# Mutating a minibinder against a Megamonas acetyltransferase

The target is an acetyltransferase from Megamonas.

Target sequence: MVKLGDNVLVGPKVSFYTAIHPIDAKQREQWLVYAKPITVEDNVWIGGSATILGGVTIGKNAIVGAGAVVTKDVEPNTIVVGNPARVLRKITAEDSKKYQEELAKQKDVNKSEFDYCKPHTCDFNHELGKQNSQRI

Starting binder sequence: QRYVELEIKSPNRLFGDGVTIDGVNISRRVLTFLRSRKRAAKKYNAEPIKLKDGSTLYLSKDGILRVIDRKNGRIIFIYEDRQ

Computed backbone of the complex, before any changes:
């Protein structure tokens, strides 16, 4: 089971692995395997090409750096990077302030949030469903 | 286990080719399409829907969507907003 909470951003080429195979080669010859669930809590951002291993919970608002390999739980409001993933730092209110300052310097960026659709308010998803259930 | 299970609330937040779970790719298009299925659920509730990529959708009365991965013959359970 992989559970992705609300507003979870998943970059390209992210892989989840729930299957746990034996370390012992004789047990692998017997085709032994079990699964551990993965839970990604709300507002997490998983950078592109990250790998998430079984039994991991990624806490609310956490960030997984691009290319990271997450082998253990990630605490809420935490940035992790690398292989194996390690805590880089906590997320603080200063991060929001710095992002707003950077947006103000950009000439061609919309200073509002990215234009996106929520599941229950966006016609984009409804238009796709209406137009192409036979075309997918 | 022959099943890949995904519960997802915001499929429009997936970038690139969607997500890969135990080697099974679940595309953003499939996930976006599933979001619209609630309005069509009674139309598709009894019959499987074949997609152009060879996947088969099963709509159930409990709102659980089942997708058979055409490459591996796996059944994918996708749960959206089970509340």
């Amino acid at each position: 089971m992989v559970k992705l909470g609300d507003n979870v951003l998943v970059g390209p080429k992210v892989s989840f692995y729930t299957a746990i195979h034996p370390i012992d080669a004789k047990q692998r010859e017997q085709w032994l395997v079990y699964a551990k669930p993965i839970t990604v809590e709300d507002n997490v951002w998983i950078g592109g090409s990250a790998t998430i291993l079984g039994g991991v919970t990624i806490g609310k608002n956490a960030i997984v750096g691009a290319g990271a390999v997450v082998t253990k739980d990630v605490e809420p409001n935490t940035i992790v990077v690398g292989n194996p993933a390690r805590v880089l730092r906590k997320i603080t209110a200063e991060d929001s302030k710095k992002y707003q300052e950077e947006l103000a310097k950009q000439k061609d960026v919309n200073k509002s949030e990215f234009d996106y659709c929520k599941p229950h308010t966006c016609d984009f998803n409804h238009e796709l469903g209406k137009q192409n259930s036979q075309r997918i | 286990q022959r099943y890949v299970e995904l519960e997802i609330k915001s499929p429009n937040r997936l970038f690139g080719d969607g997500v890969t779970i135990d080697g099974v790719n679940i595309s953003r298009r499939v996930l976006t399409f599933l979001r619209s299925r609630k309005r069509a659920a009674k139309k598709y509730n009894a019959e499987p829907i074949k997609l152009k990529d060879g996947s088969t959708l099963y709509l159930s009365k409990d709102g659980i969507l089942r997708v058979i991965d055409r490459k591996n013959g796996r059944i994918i359970f996708i749960y959206e907003d089970r509340q």

All structures here are predicted, and every outcome is computed from the modelled interface rather than measured.

## F15V/I64T

Q: Binder F15 packs against target L9 and forms a backbone hydrogen bond with target V10, while binder I64 has no steady contact. What does F15V/I64T do?

A: Computed binding is about unchanged, so the starting design remains the running best. The pose shifts, and binder V15 keeps the backbone bond but loses the packing, which suggests the ring is dispensable in this arrangement.

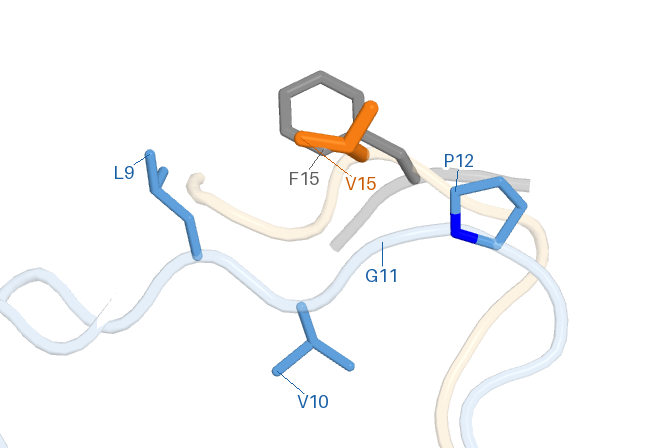
Binder F15V near target L9 and V10, with the old side chain gray, the new one orange and target residues blue. These views use one predicted model apiece and draw its polar contacts as dashes; some don't hold up in repeat predictions, and the text doesn't count them.

## E7D/R13K

Q: Binder E7 pairs its backbone with target V2 and L4 and touches K3. Binder R13 pairs with target V10 and touches L9. How does E7D/R13K fare?

A: It ranks lower, and no reliable pose emerges. Both charges are preserved, so side-chain shape or aspartate's poor fit to strands may be responsible.

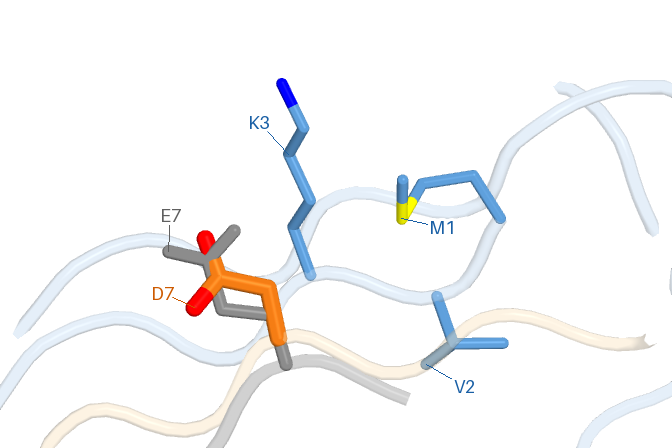
Binder E7D beside target M1, V2 and K3.

## E5M/S10H/V19D

Q: Binder E5 touches target M1 and pairs with V2, binder S10 grazes target D6, and binder V19 rests on target F16. What follows from E5M/S10H/V19D?

A: Predicted affinity decreases, and the binder cannot be placed with confidence. A charged aspartate against the target's phenylalanine is a plausible cost, though it is not tested alone.

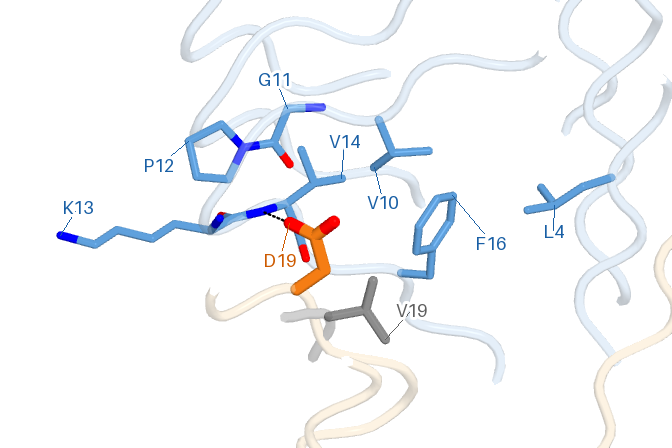
Binder V19D among target V10, V14 and F16.

## E7Y/T20W/F33Q

Q: Binder E7 runs along target V2 to L4, binder T20 pairs with target F16, and binder F33 brushes target N132. Where does E7Y/T20W/F33Q rank?

A: It is about level with the running best and is not kept. In a shifted pose, binder Y7 retains the old contacts, while W20 keeps its backbone bond and adds packing against target S15. These positions seem to work mainly through their backbones.

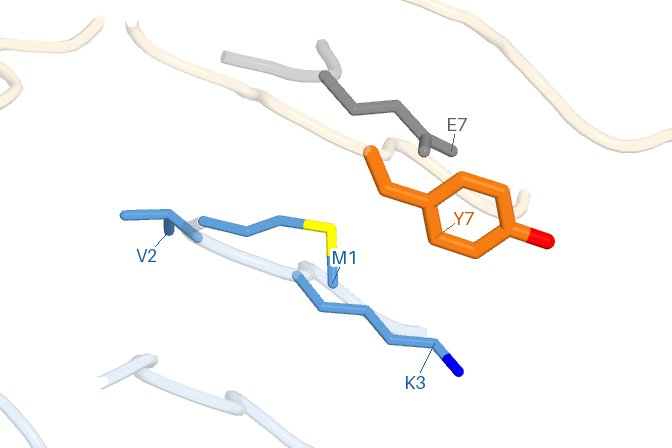
Binder E7Y alongside target M1, V2 and K3.

## I21W/T32N

Q: Binder I21 nestles against target V2 and F16, and binder T32, in a helix, skims target F124 and N125. What happens with I21W/T32N?

A: The variant is a poorer predicted binder, with an uncertain pose. Tryptophan may be too bulky for the hydrophobic space that isoleucine fills.

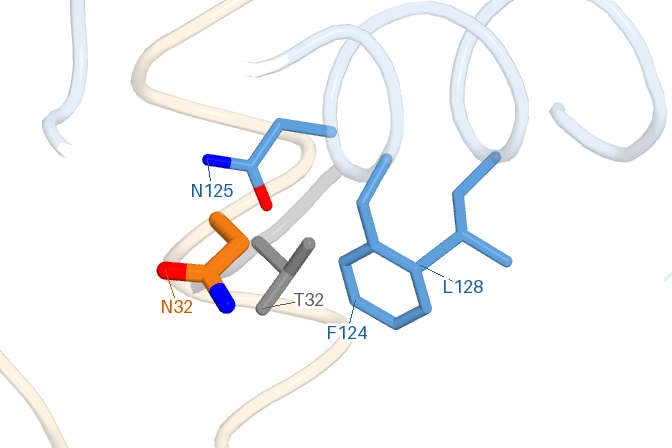
Binder T32N, overlaid on the earlier pose, near target F124, N125 and L128.

## L6M/F15E/D53L

Q: Binder L6 lies against target V2 and L4, binder F15 meets target L9 and V10, and binder D53 has no lasting contact. What does L6M/F15E/D53L bring?

A: Computed binding goes down, and no dependable pose is found. Since position 15 tolerates valine, glutamate's charge beside nonpolar target residues is a suspect, as is the reshaping of binder position 6.

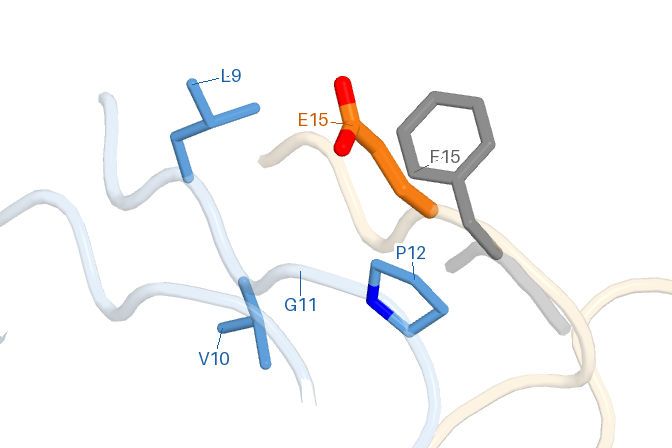
Binder F15E next to target L9 and V10.

## I8E/T20L/K52F

Q: Binder I8 touches target L4, binder T20 pairs with target F16, and binder K52 has no regular target partner. How does I8E/T20L/K52F compare?

A: It ranks lower, and its placement is unresolved. Position 20 accepts even tryptophan, so the likelier problem is a charge next to the target's hydrophobic L4.

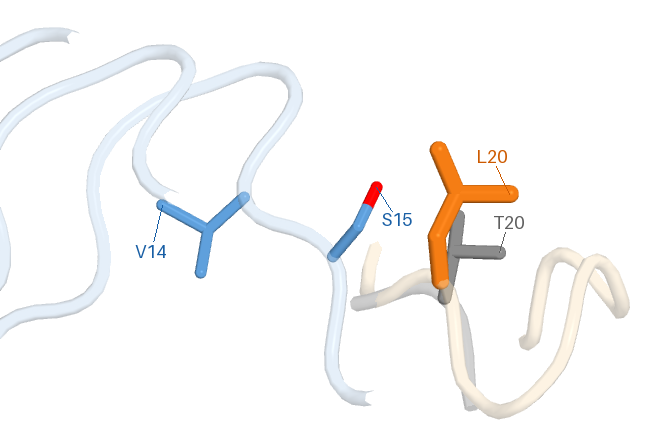
Binder T20L beside target V14 and S15.

## R13V/V19K/D53M

Q: Binder R13 contacts target L9 and V10, binder V19 leans on target F16, and binder D53 makes no steady contact. What is the effect of R13V/V19K/D53M?

A: Predicted affinity decreases, with no trustworthy pose. Variants with either charge at binder position 19 have now lost ground, suggesting that this site prefers a nonpolar side chain.

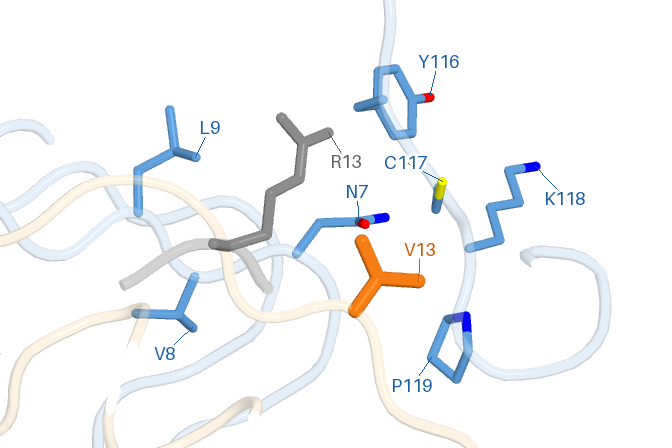
Binder R13V, overlaid on the earlier pose, near target V8, L9 and Y116.

## R13V/L14V/R29M

Q: In the binder's second strand, R13 contacts target L9 and V10, and binder L14 touches target V10. Binder R29, in a helix, has no stable contact. What does R13V/L14V/R29M do?

A: Computed binding goes up greatly, and this variant becomes the running best. The pose shifts: binder V14 forms backbone bonds with target V8 and V10 and packs against L9 and Y116, while binder V13 only grazes the target.

Binder F15 gives up target L9 and its backbone bond, and now packs against target L4 and V10. Binder K9 gains a salt bridge to target D42, and binder N12 a backbone bond to target N7. Valine favors strands, so the gain may come from realigned strand pairing, although no single mutation can be credited.

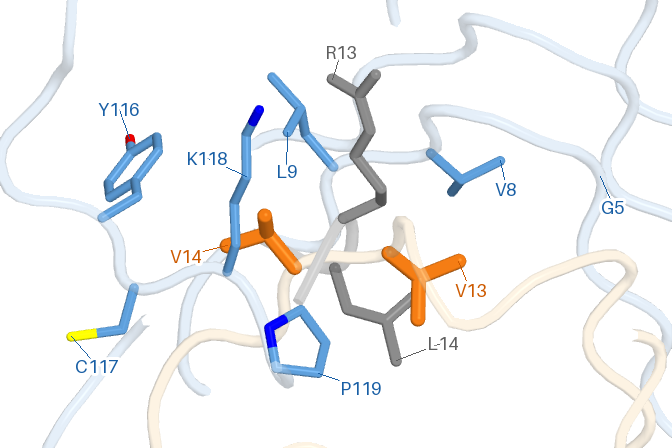
Binder L14V and R13V near target V8, L9 and Y116, with the earlier binder overlaid on the variant's pose.

## E5R/I8R/V14M

Q: Binder E5 contacts target M1 and V2, binder I8 touches target L4, and binder V14 meets target V8 to V10 and Y116. How does E5R/I8R/V14M fare?

A: It is a far poorer predicted binder and has no clear pose. Arginine near target L4 may be unfavorable, and flexible methionine may support the strand less well.

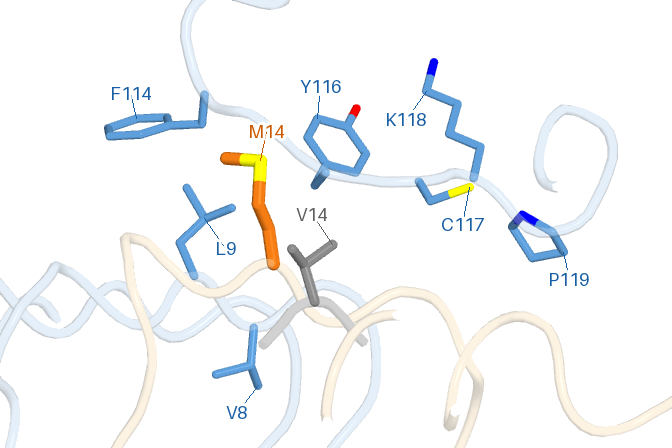
Binder V14M near target L9, F114 and Y116.

## G16I/R35Y

Q: Binder G16, in a loop, bonds to the backbone of target V10, and binder R35 brushes target P119 and N125. What comes of G16I/R35Y?

A: Predicted affinity decreases sharply, leaving the pose in doubt. The loop may need glycine's small size or its backbone freedom, and isoleucine offers neither.

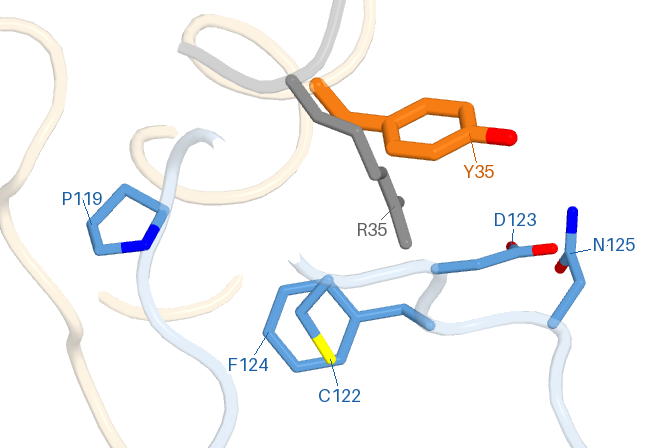
Binder R35Y, overlaid on the earlier pose, near target P119, F124 and N125.

## E5H/K9R/F15T

Q: Binder E5 contacts target M1 and V2, binder K9 follows target L4 to D6 and bridges to D42, and binder F15 covers target L4 and V10. Where does E5H/K9R/F15T rank?

A: It ranks far lower. In the shifted pose, binder H5 keeps its contacts and R9 keeps the salt bridge, while packing against target D6 passes to binder S10. Binder T15 touches target V10 but no longer L4, and this lost hydrophobic cover may explain the drop.

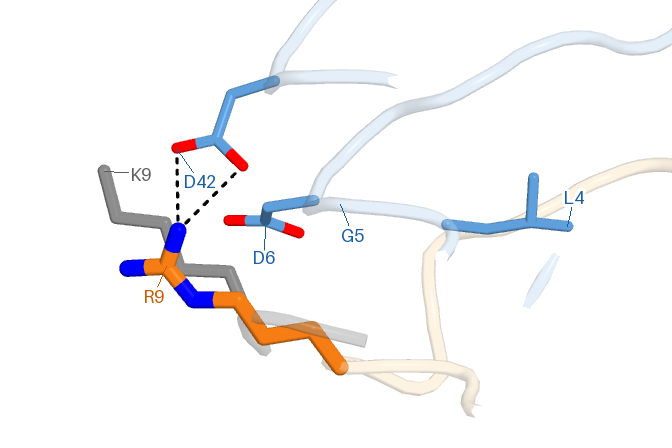
Binder K9R with target L4, G5, D6 and D42.

## Y3R/R74A

Q: Binder strand residues Y3 and R74 make no steady contact with the target. What happens with Y3R/R74A?

A: Predicted affinity increases, and both mutations join the running best. Neither new residue engages the target. The pose shifts, with binder I8 easing off target L4 and binder K9 off target D6. The contacts do not explain the gain.

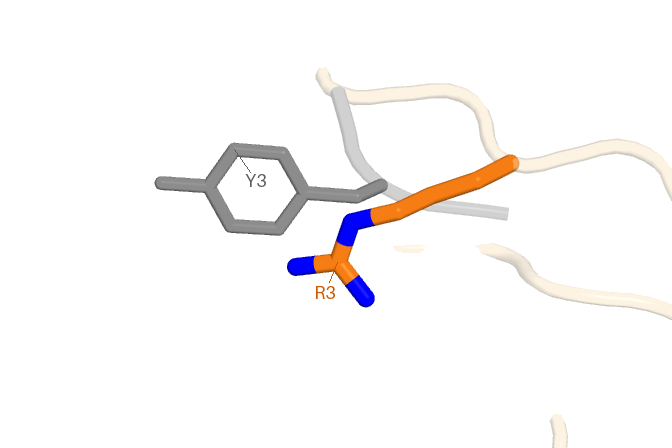
Binder Y3R, with no target residue close enough to draw.

## V14I/G18D/F33Y

Q: Binder V14 pairs with target V8 and V10 and touches L9, binder G18 skims target K13 and V14, and binder F33 now lacks a lasting contact. What does V14I/G18D/F33Y bring?

A: Computed binding goes down. The pose shifts, but these contacts persist and binder I14 even reaches target F114. The cause is unclear, and an added contact evidently does not guarantee a gain.

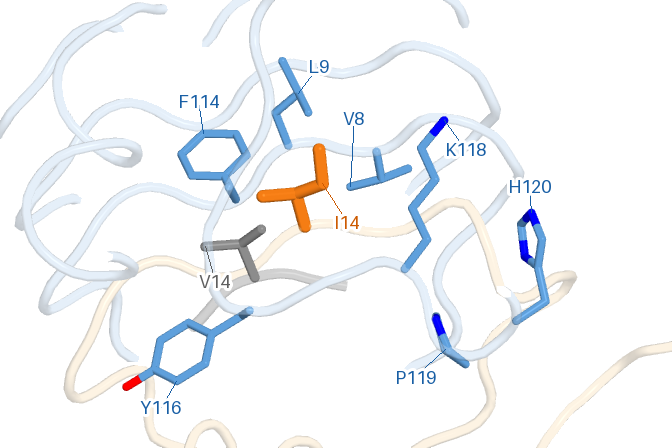
Binder V14I beside target V8, L9 and F114.

## I8E/K9R/V19F

Q: Binder I8 now only grazes target L4, binder K9 contacts target L4, G5 and D42, and binder V19 sits among target V10, V14 and F16. How does I8E/K9R/V19F compare?

A: It is a much poorer predicted binder, without a convincing pose. Phenylalanine may overfill the space around binder position 19, though I8E and K9R each also appear in an earlier losing variant.

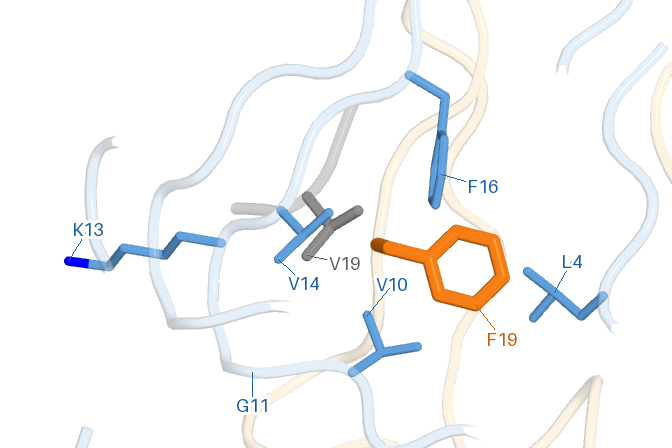
Binder V19F among target V10, V14 and F16.

## V14Q/A40F/N72D

Q: Binder V14 pairs with target V8 and V10 and lies against L9, while binder A40 and N72 have no regular target partners. What follows from V14Q/A40F/N72D?

A: The variant ranks higher and becomes the running best. The pose shifts, binder Q14 keeps the same contacts, and F40 and D72 gain none, so the improvement has no evident source at the interface. Position 14 apparently need not be hydrophobic.

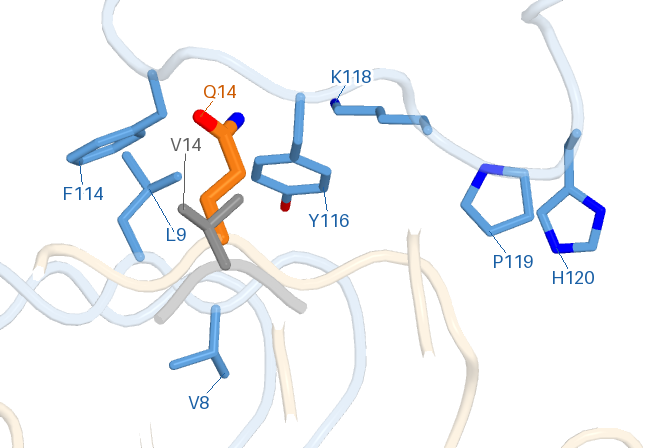
Binder V14Q near target V8, L9 and Y116.

## P11R/D17P/R35K

Q: Binder D17 bonds to the backbone of target K13, while binder P11 and R35 have no stable contacts. What is the effect of P11R/D17P/R35K?

A: Predicted affinity holds about steady, and the running best stays. Binder P17 keeps the bond and adds packing against target P12, and binder I8 settles back onto target L4. Aspartate's charge seems unnecessary here.

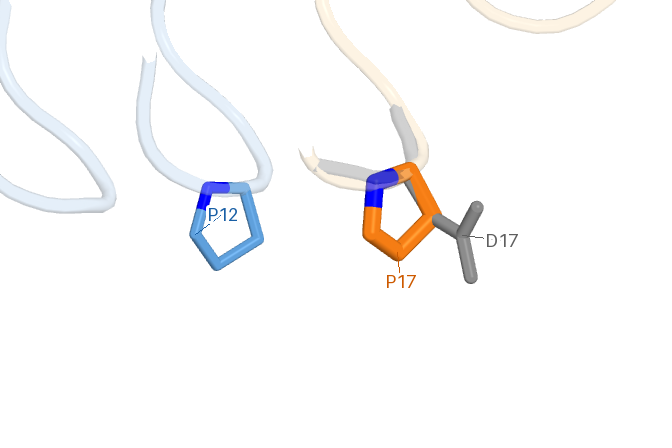
Binder D17P next to target P12.

## Q14I/T20K/D22P

Q: Binder Q14 runs along target V8 to V10. Binder T20 pairs with target V14 and F16 and hydrogen-bonds to S15. Binder D22 pairs with target F16, touches Y17 and T18, and hydrogen-bonds to T18 and A19. What does Q14I/T20K/D22P do?

A: Computed binding goes down steeply. Binder I14 keeps its contacts, but K20 loses the bond to target S15, binder P22 retains only packing against target Y17, and binder F15 leaves target V10. Proline has neither a backbone NH nor a carboxylate, so the lost hydrogen bonds at position 22 are the likeliest cause.

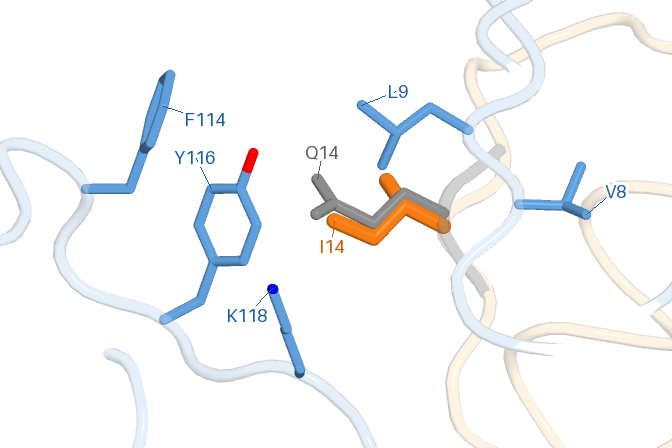
Binder Q14I near target V8, L9 and F114.

## The final design

The best design overall carries Y3R/R13V/L14Q/R29M/A40F/N72D/R74A. It is a far better predicted binder than the start, with a confidently modelled interface.

Final binder sequence: QRRVELEIKSPNVQFGDGVTIDGVNISRMVLTFLRSRKRFAKKYNAEPIKLKDGSTLYLSKDGILRVIDRKDGAIIFIYEDRQ

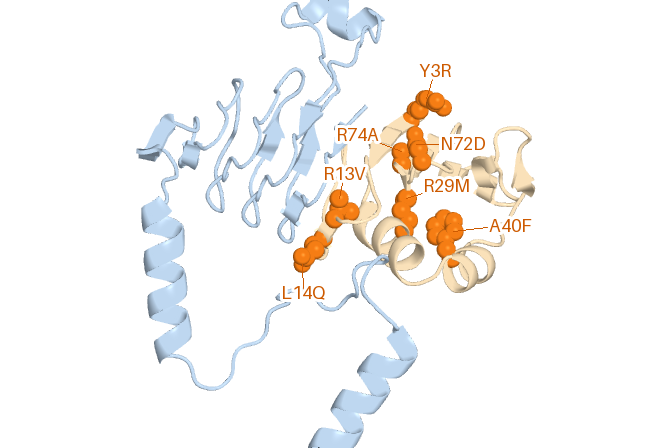
The final complex, with the target pale blue, the binder pale orange and mutated side chains as orange spheres.

## What this target wants

The predictions favor a binder that pairs its backbone with the target's N-terminal strands and loops. Binder E5, E7 and K9 follow target V2 to L4, binder N12, Q14 and G16 follow target N7 to V10, and binder D17, T20 and D22 follow target K13 to F16. The largest gain accompanies a realignment in which binder position 14 pairs with target V8 and V10.

Side-chain preferences are inferences, because the mutations come in groups. The models favor nonpolar binder residues L6, F15, V19 and I21 over the patch formed by target V2, L4, V10, V14 and F16. Polar contacts complete the interface: binder K9 with target D42, binder T20 with target S15, and binder D22 with target T18 and A19. Binder positions 7, 17 and 20 tolerate some change, and position 14 accepts valine or glutamine.

On the binder, the predictions argue against charges at positions 8, 15 and 19, large aromatics at 19 and 21, a bulky replacement for G16, proline at 22, and shrinking F15 once it reaches target L4.